# Designing a minibinder against peptidoglycan-binding LysM from Cellvibrionaceae

Target sequence: MLEFSIKPRLCVLSAGEEVCRDTLEVRWSADRARSLCLYRADDDQPLRCWEQATKGSFNFELSARATTRFQLREQGAGEPLGQQDFRVVHEERKYRHPRRNPWSFF

Starting binder: QEGFPLYLRERVERLFEEGREREFFRVARWFLRERRRLIRRYGQPEAFDEITDLLIEYADYFLQ

Predicted structure:
């Protein structure tokens, strides 16, 4: 059993902004000692590793233009033990394709 | 006092129900910037995490 959280996990960009910059706090805990690393899902370079730990925390600066998926992977394993998304929402795009009233015909 | 997290959640829900999209996003941005301070002042991190979940759901609806 593994608990895995990222905080915050949402960023809302206003008009004219393209990049979320935030400090993310990652926490995890397990019911037994594990050797695992934190990864971005699309990057083979780990952000942080722990060895023979039952819990861990890690704060890091993130710059993201789009939703970024993070994974905890056990060392030597290919399948992640846990996964969390940092969600990025772009408010600016509503001005190009408004969805103000779905009942408006036409 | 009933607690600030409940007040904030109800305000977010009302903004969504009334279709007040611009104000919804303004409140969402404010909350996300202030989140650490609010947790420090009021406690109840689970309640603020629930508000974050709600913001994601409502933002997805507004931006479809």
């Amino acid at each position: 059993m593994l608990e895995f959280s990222i905080k915050p996990r949402l960023c809302v960009l206003s008009a004219g902004e393209e990049v979320c910059r935030d400090t993310l706090e990652v926490r995890w805990s397990a019911d037994r000692a594990r050797s695992l690393c934190l990864y971005r899902a699309d990057d083979d370079q780990p952000l942080r590793c722990w060895e023979q730990a039952t819990k861990g925390s890690f704060n890091f600066e993130l710059s993201a233009r789009a939703t970024t998926r993070f994974q905890l992977r056990e060392q030597g394993a290919g399948e992640p033990l846990g996964q969390q998304d940092f969600r990025v929402v772009h408010e600016e795009r509503k001005y190009r394709h408004p969805r103000r009233n779905p009942w408006s015909f036409f | 006092q009933e607690g600030f997290p409940l007040y904030l959640r109800e305000r977010v829900e009302r903004l969504f129900e009334e279709g007040r999209e611009r104000e919804f996003f303004r409140v969402a941005r404010w909350f996300l910037r202030e989140r650490r301070r609010l947790i420090r002042r009021y406690g109840q991190p689970e309640a603020f995490d629930e508000i974050t979940d709600l913001l994601i759901e409502y933002a997805d609806y507004f931006l479809q």

Every structure and every effect on binding described here is predicted by computation rather than measured.

## Helix 2 arginines and other helical positions

What does R29L, in the binder's helix 2, do to the starting design?

Result: The change is computed to be unfavorable. Binder R29 lies against target V12 and S14 and forms a salt bridge with target E91. Leucine cannot pair with an acid, which may be why the variant has no reliable placement on the target.

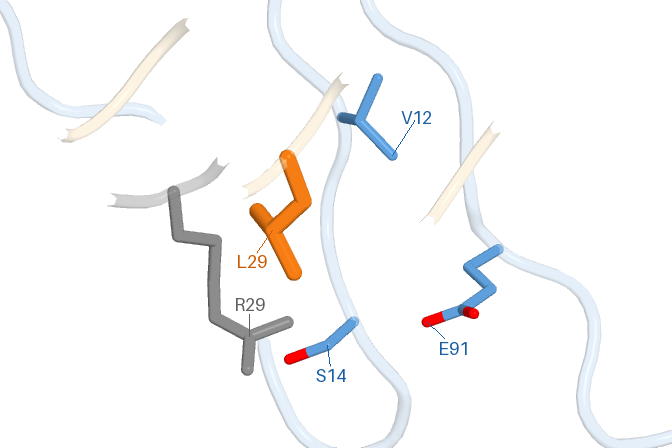
R29L is shown with the old side chain in gray, the new one in orange, and target V12, S14 and E91 in blue. Each close-up shows one of several predicted models, with close polar atoms joined by dashes; the text follows the consensus of the predictions, so the two can differ.

How does R36L/F62H, spanning helices 2 and 3, fare?

Result: This pair is computed to be unfavorable. Binder R36 pairs with target D22 and hydrogen-bonds to the backbone of target T23, while binder F62 has no consistent partner. Leucine can make neither bond, but the variant's position is uncertain and the two effects cannot be separated.

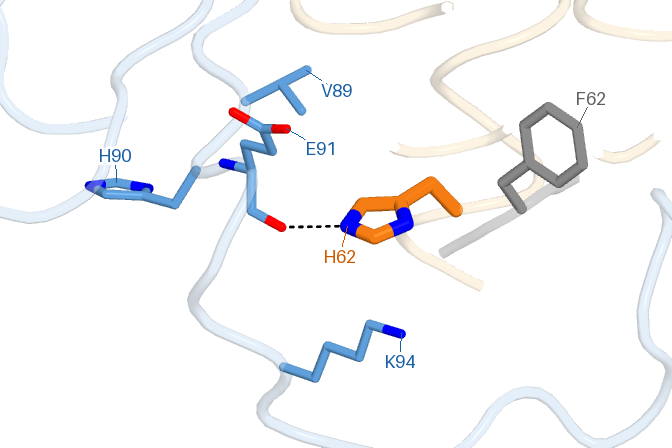
F62H is shown with target V89, H90, E91 and K94.

What follows from F25E/R29P in helix 2?

Result: The variant is computed to be strongly unfavorable, with no dependable bound arrangement. Binder F25 normally rests on target V12 and E91. Glutamate there could repel that acid, while proline removes the R29 salt bridge and may distort the helix.

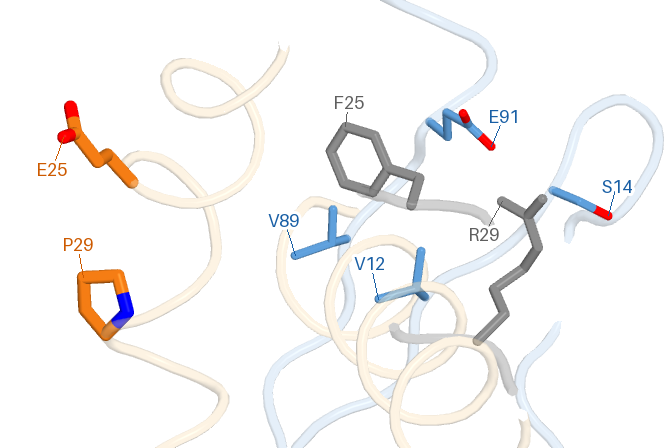
F25E/R29P is laid onto the earlier pose, with target V12, S14, V89 and E91.

## Helix 3 and accompanying changes in helix 2

Does T52I in helix 3 make a difference?

Result: It is computed to be about neutral and is not kept. Binder T52 only grazes target R9 and L10, and isoleucine remains peripheral, also brushing target P8. Elsewhere, binder R33 loses its salt bridge with target E17.

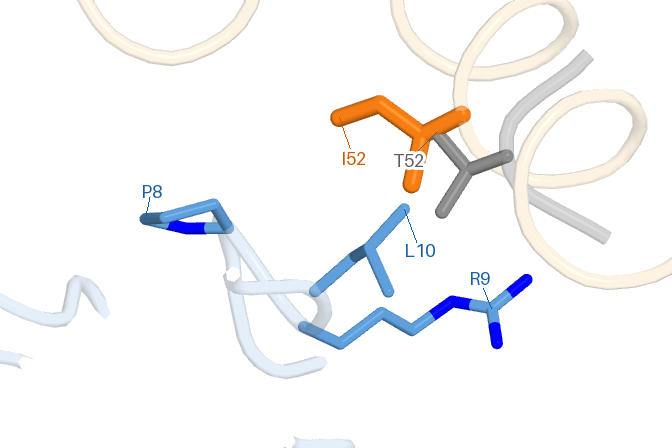
T52I appears beside target P8, R9 and L10.

What about A59N, farther along helix 3?

Result: Asparagine here is computed to be unfavorable. Binder A59 lightly touches target V89, and the variant cannot be placed with confidence. A polar amide may be a poor neighbor for that hydrophobic side chain.

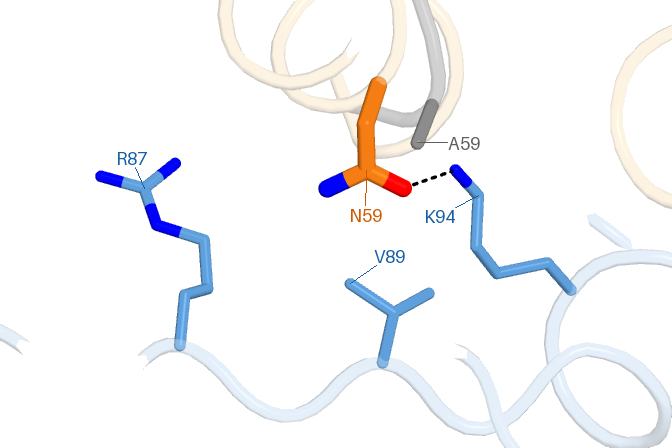
A59N is shown with target R87, V89 and K94.

What happens with R33I/L63Q, in helices 2 and 3?

Result: Together they are computed to be strongly favorable, and the variant replaces the starting design as the current lead. Binder L63 rests against target V89 and K94, whereas Q63 hydrogen-bonds to the backbone of target H90, in a strand. Binder I33 has no steady partner, and binder R29 switches from target E91 to target E17, formerly paired with R33. The bridge from binder E21 to target K94 also disappears. The backbone bond, the rearranged charges or both may account for the gain.

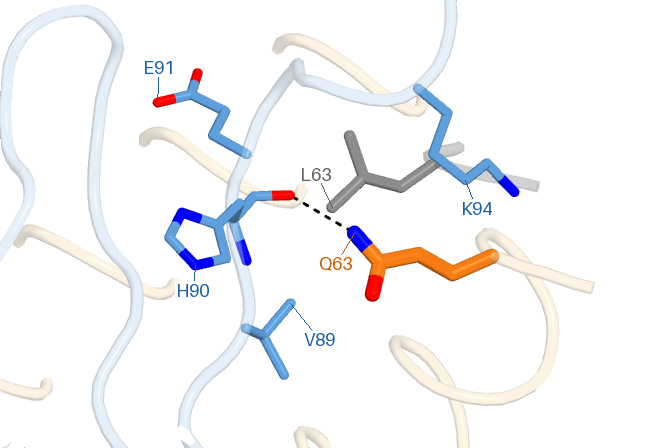
L63Q appears with target V89, H90, E91 and K94.

How does the current lead respond to F25I/I56F, in the same two helices?

Result: The outcome is computed to be strongly unfavorable, and no trustworthy pose emerges. In the lead, binder F25 meets target V89 and E91, and binder I56 sits against target R9 and L10. Exchanging a ring and a branched chain preserves hydrophobicity, so shape probably matters at one or both sites.

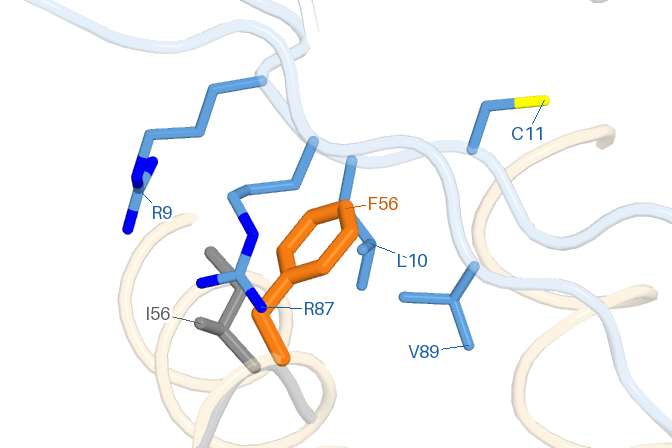
I56F is laid onto the earlier pose, with target R9, L10, C11, R87 and V89.

## Charged contacts and the interface rim

What is the effect of R22Q/R29Q in helix 2?

Result: Replacing both arginines is computed to be strongly unfavorable. Binder position 22 only skims the target with either side chain. Binder Q29 hydrogen-bonds to target S14 and E17, but lacks the arginine's salt bridge and its packing against target V12, and the binder shifts. Neutral amides may be poor substitutes near these target glutamates.

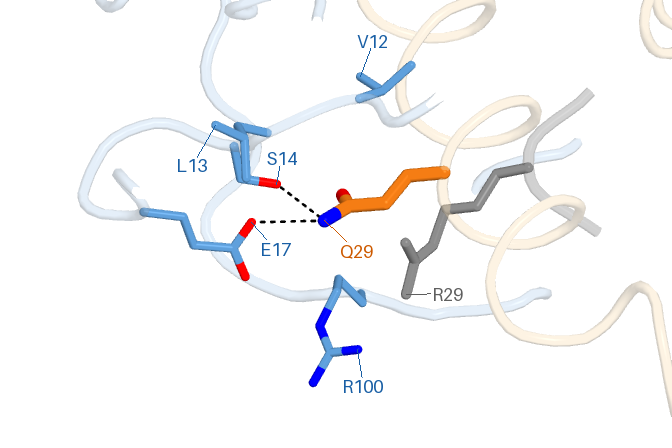
R29Q is shown with target V12, L13, S14, E17 and R100.

How does R35F, later in helix 2, compare?

Result: It is computed to be unfavorable. The ring settles against target K7 and P8, which the arginine only brushes. Binder D49 gains bonds to target R9 and binder L55 meets target L10, while binder I56 loses target R9. These mostly added contacts do not explain the result.

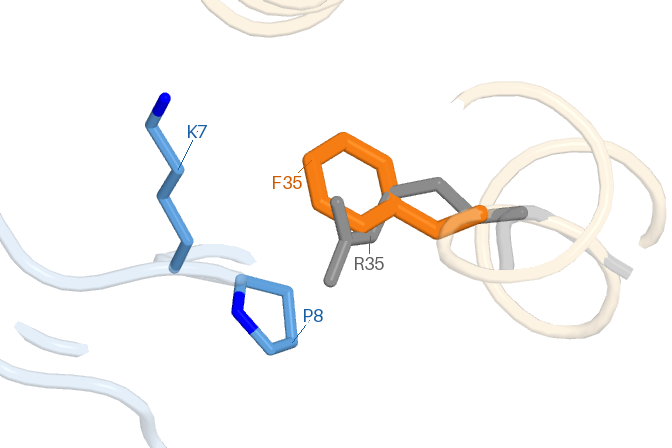
R35F appears beside target K7 and P8.

What does Q64W do at the binder's C-terminus?

Result: Tryptophan is computed to be strongly unfavorable. Neither side chain holds a steady contact with the target. Target V89 trades binder F25 for binder Q63, and binder L55 meets target L10, but nothing clearly accounts for so large an effect.

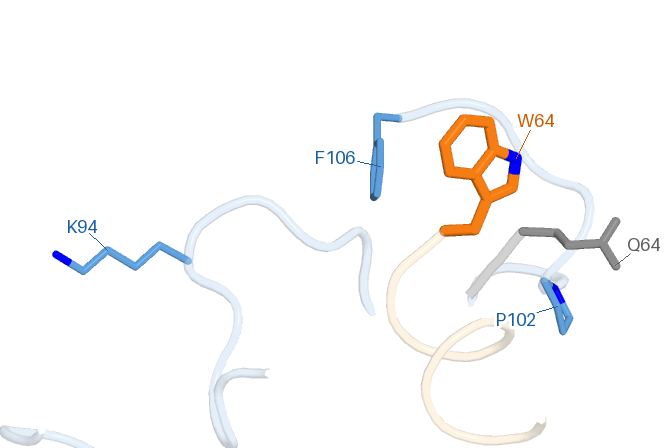
Q64W is shown with target K94, P102 and F106.

What comes of D53E in helix 3?

Result: This change is computed to be favorable and joins R33I/L63Q in the current lead. Both acids form a salt bridge with target R9. Glutamate's extra methylene may allow better geometry, although the contacts themselves show no difference.

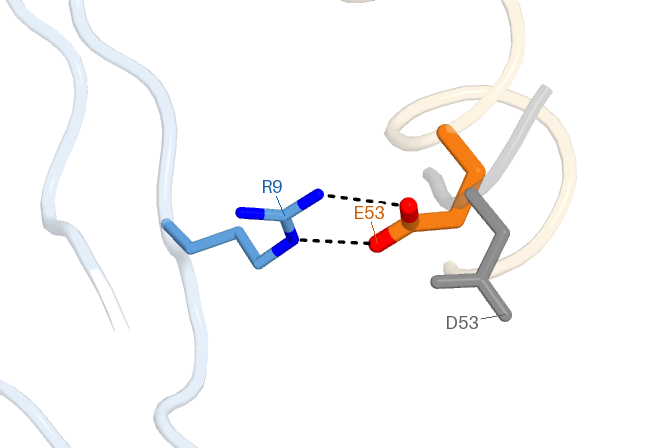
D53E appears beside target R9.

How does R20I/R35Y, in a binder loop and helix 2, fare?

Result: The combination is computed to be unfavorable. Binder position 20 has no lasting contact either way. In this lead, binder R35 leans on target P8, whereas tyrosine merely grazes target K7. The pose shifts, bringing binder A59 against target V89. Together with R35F, this suggests that rings suit position 35 poorly, though R20I may contribute.

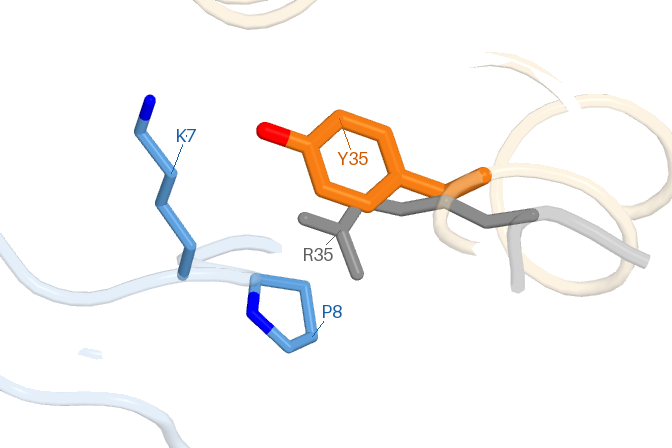
R35Y is shown with target K7 and P8.

## The hydrophobic center and its surroundings

What happens with F25W/Q63L, in helices 2 and 3?

Result: These changes are computed to be strongly unfavorable. Binder W25 reaches target V12 as well as V89 and E91, while L63 rests on target V89 but cannot bond to the target H90 backbone. The binder moves, and its L32 loses target C11 and V12. The bulkier ring, the missing hydrogen bond or both could be responsible.

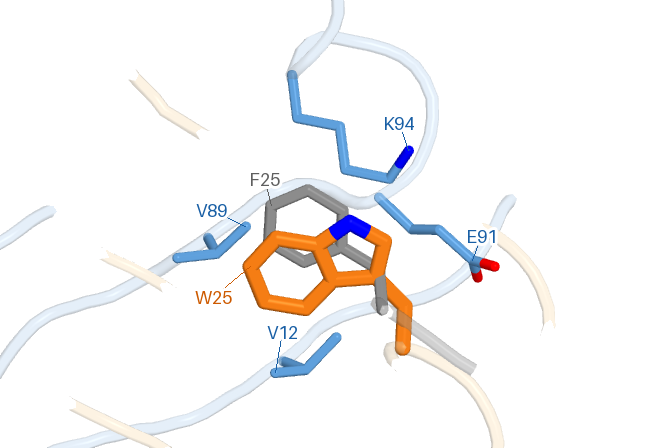
F25W appears with target V12, V89, E91 and K94.

What does E53D/F62W do in helix 3?

Result: The pair is computed to be unfavorable. Binder D53 still pairs with target R9. Binder F62 has a backbone hydrogen bond with target R99 in the lead, while W62 only brushes target R93. Among other adjustments, binder D49 loses its packing against target K7. Undoing D53E plausibly contributes, leaving the role of tryptophan unclear.

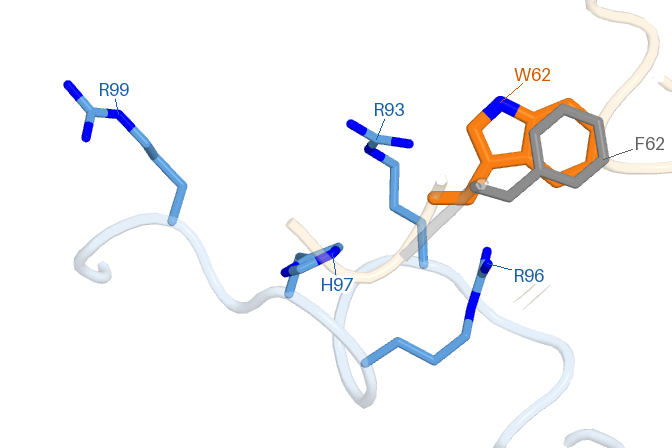
F62W is shown with target R93, R96, H97 and R99.

How does L32T/A59I, across helices 2 and 3, compare?

Result: It is computed to be favorable, and both changes enter the current lead. Binder T32 keeps leucine's contacts with target L10 and C11 but gives up V12. Binder I59 packs against target L10 and V89, where alanine hardly reaches V89, and binder R22 now rests on target Y95. Better filling of the hydrophobic patch is a plausible cause, but neither change is tested alone.

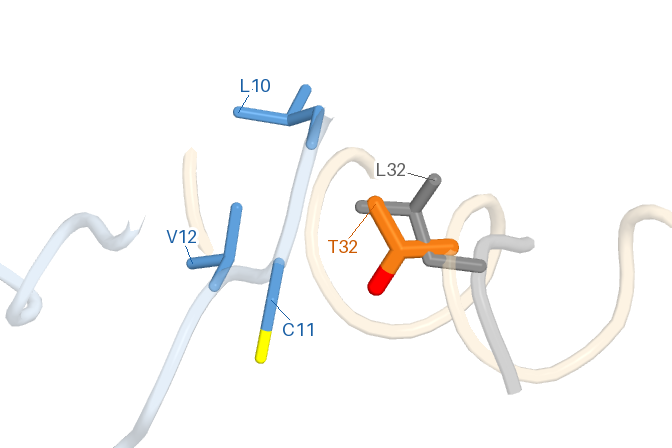
L32T appears beside target L10, C11 and V12.

What is the effect of A28Y in helix 2?

Result: Tyrosine here is computed to be strongly unfavorable. Binder A28 just touches target V12, and the variant has no reliable docked position. There is probably too little room for a large ring.

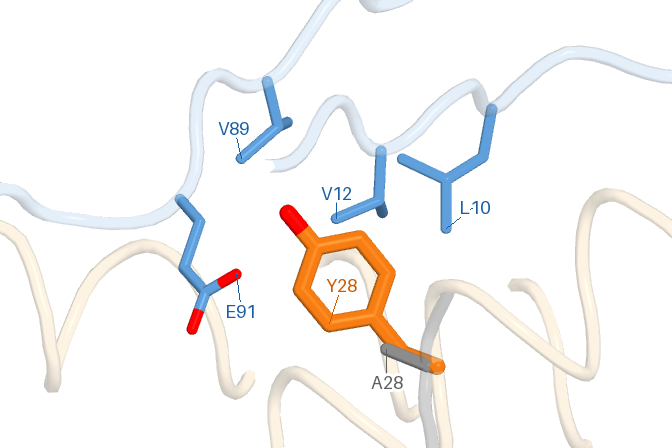
A28Y is laid onto the earlier pose, with target L10, V12, V89 and E91.

## The start of helix 2 and the target's acidic loop

What follows from the charge reversal E21K?

Result: The effect is computed to be about neutral, so the current lead stays. Binder E21 skims target Y95, whereas lysine forms a salt bridge with target E92. The cost of shedding water around the charges may offset their attraction.

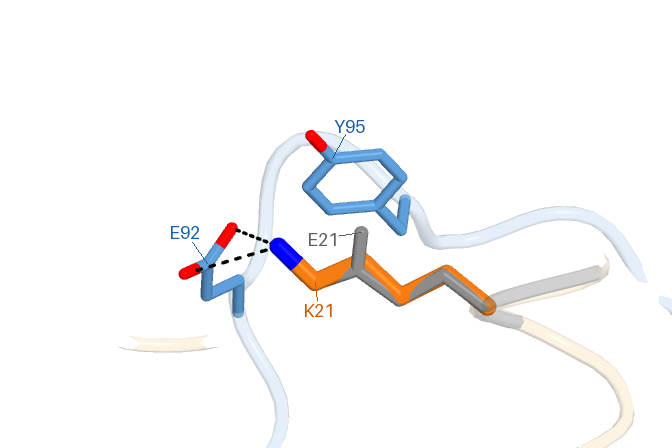
E21K is shown with target E92 and Y95, with the old binder laid onto the new pose.

How does F25Y fare?

Result: Adding the hydroxyl is computed to be roughly neutral, and the change is not kept. Either ring lies against target E91, although binder R22 loses its contact with target Y95 in the variant. The shared ring shape may explain the tolerance.

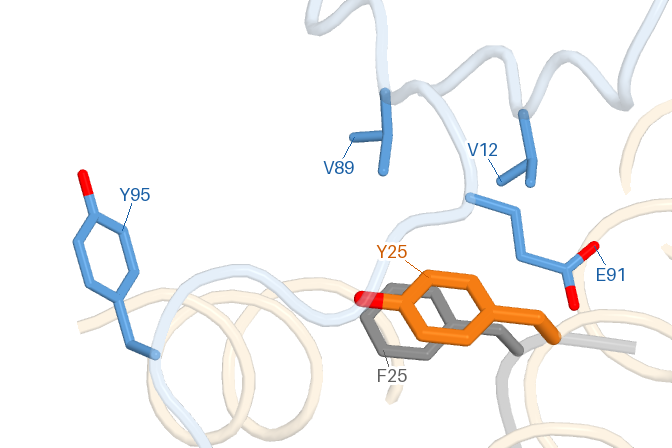
F25Y appears with target V12, V89, E91 and Y95.

## The whole interface

The best design carries L32T/R33I/D53E/A59I/L63Q. Relative to the start, this set is computed to be strongly favorable, and the interface is predicted with confidence.

Final binder: QEGFPLYLRERVERLFEEGREREFFRVARWFTIERRRLIRRYGQPEAFDEITELLIEYIDYFQQ

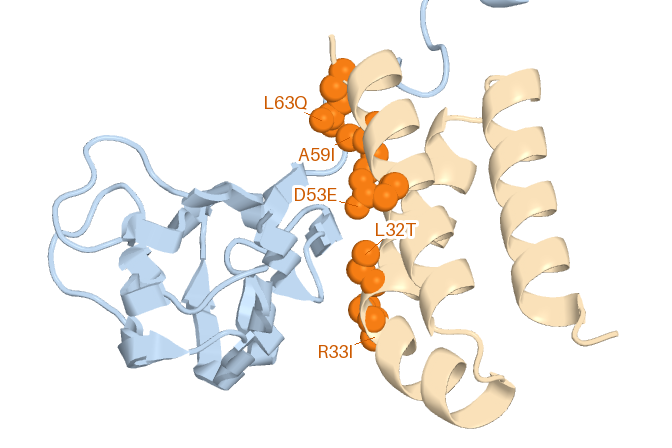
The final complex shows the target in pale blue and the binder in pale orange, with side chains that differ from the start as orange spheres.

The predictions favor aliphatic side chains over target L10 and V89, supplied by binder L55, I56 and I59, with T32 against target L10 and C11. Around this center they favor complementary charges: binder R29 and R36 for target E17 and D22, and binder D49, E53 and D60 for target K7, R9 and R87, respectively. Glutamate is preferred to aspartate at binder position 53.

The favored design also bonds to the target's strand backbone, through binder R36 at target T23 and binder Q63 at target H90. Support for binder Q63, I33, T32 and I59 comes only from paired changes. Binder position 25 accepts phenylalanine or tyrosine against target E91.

On the binder, the predictions argue against replacing R29, placing aromatic rings at 28 or 35, putting asparagine at 59, or ending with tryptophan at 64. They favor side chains of suitable size and charge, since added contacts alone do not reliably improve predicted binding.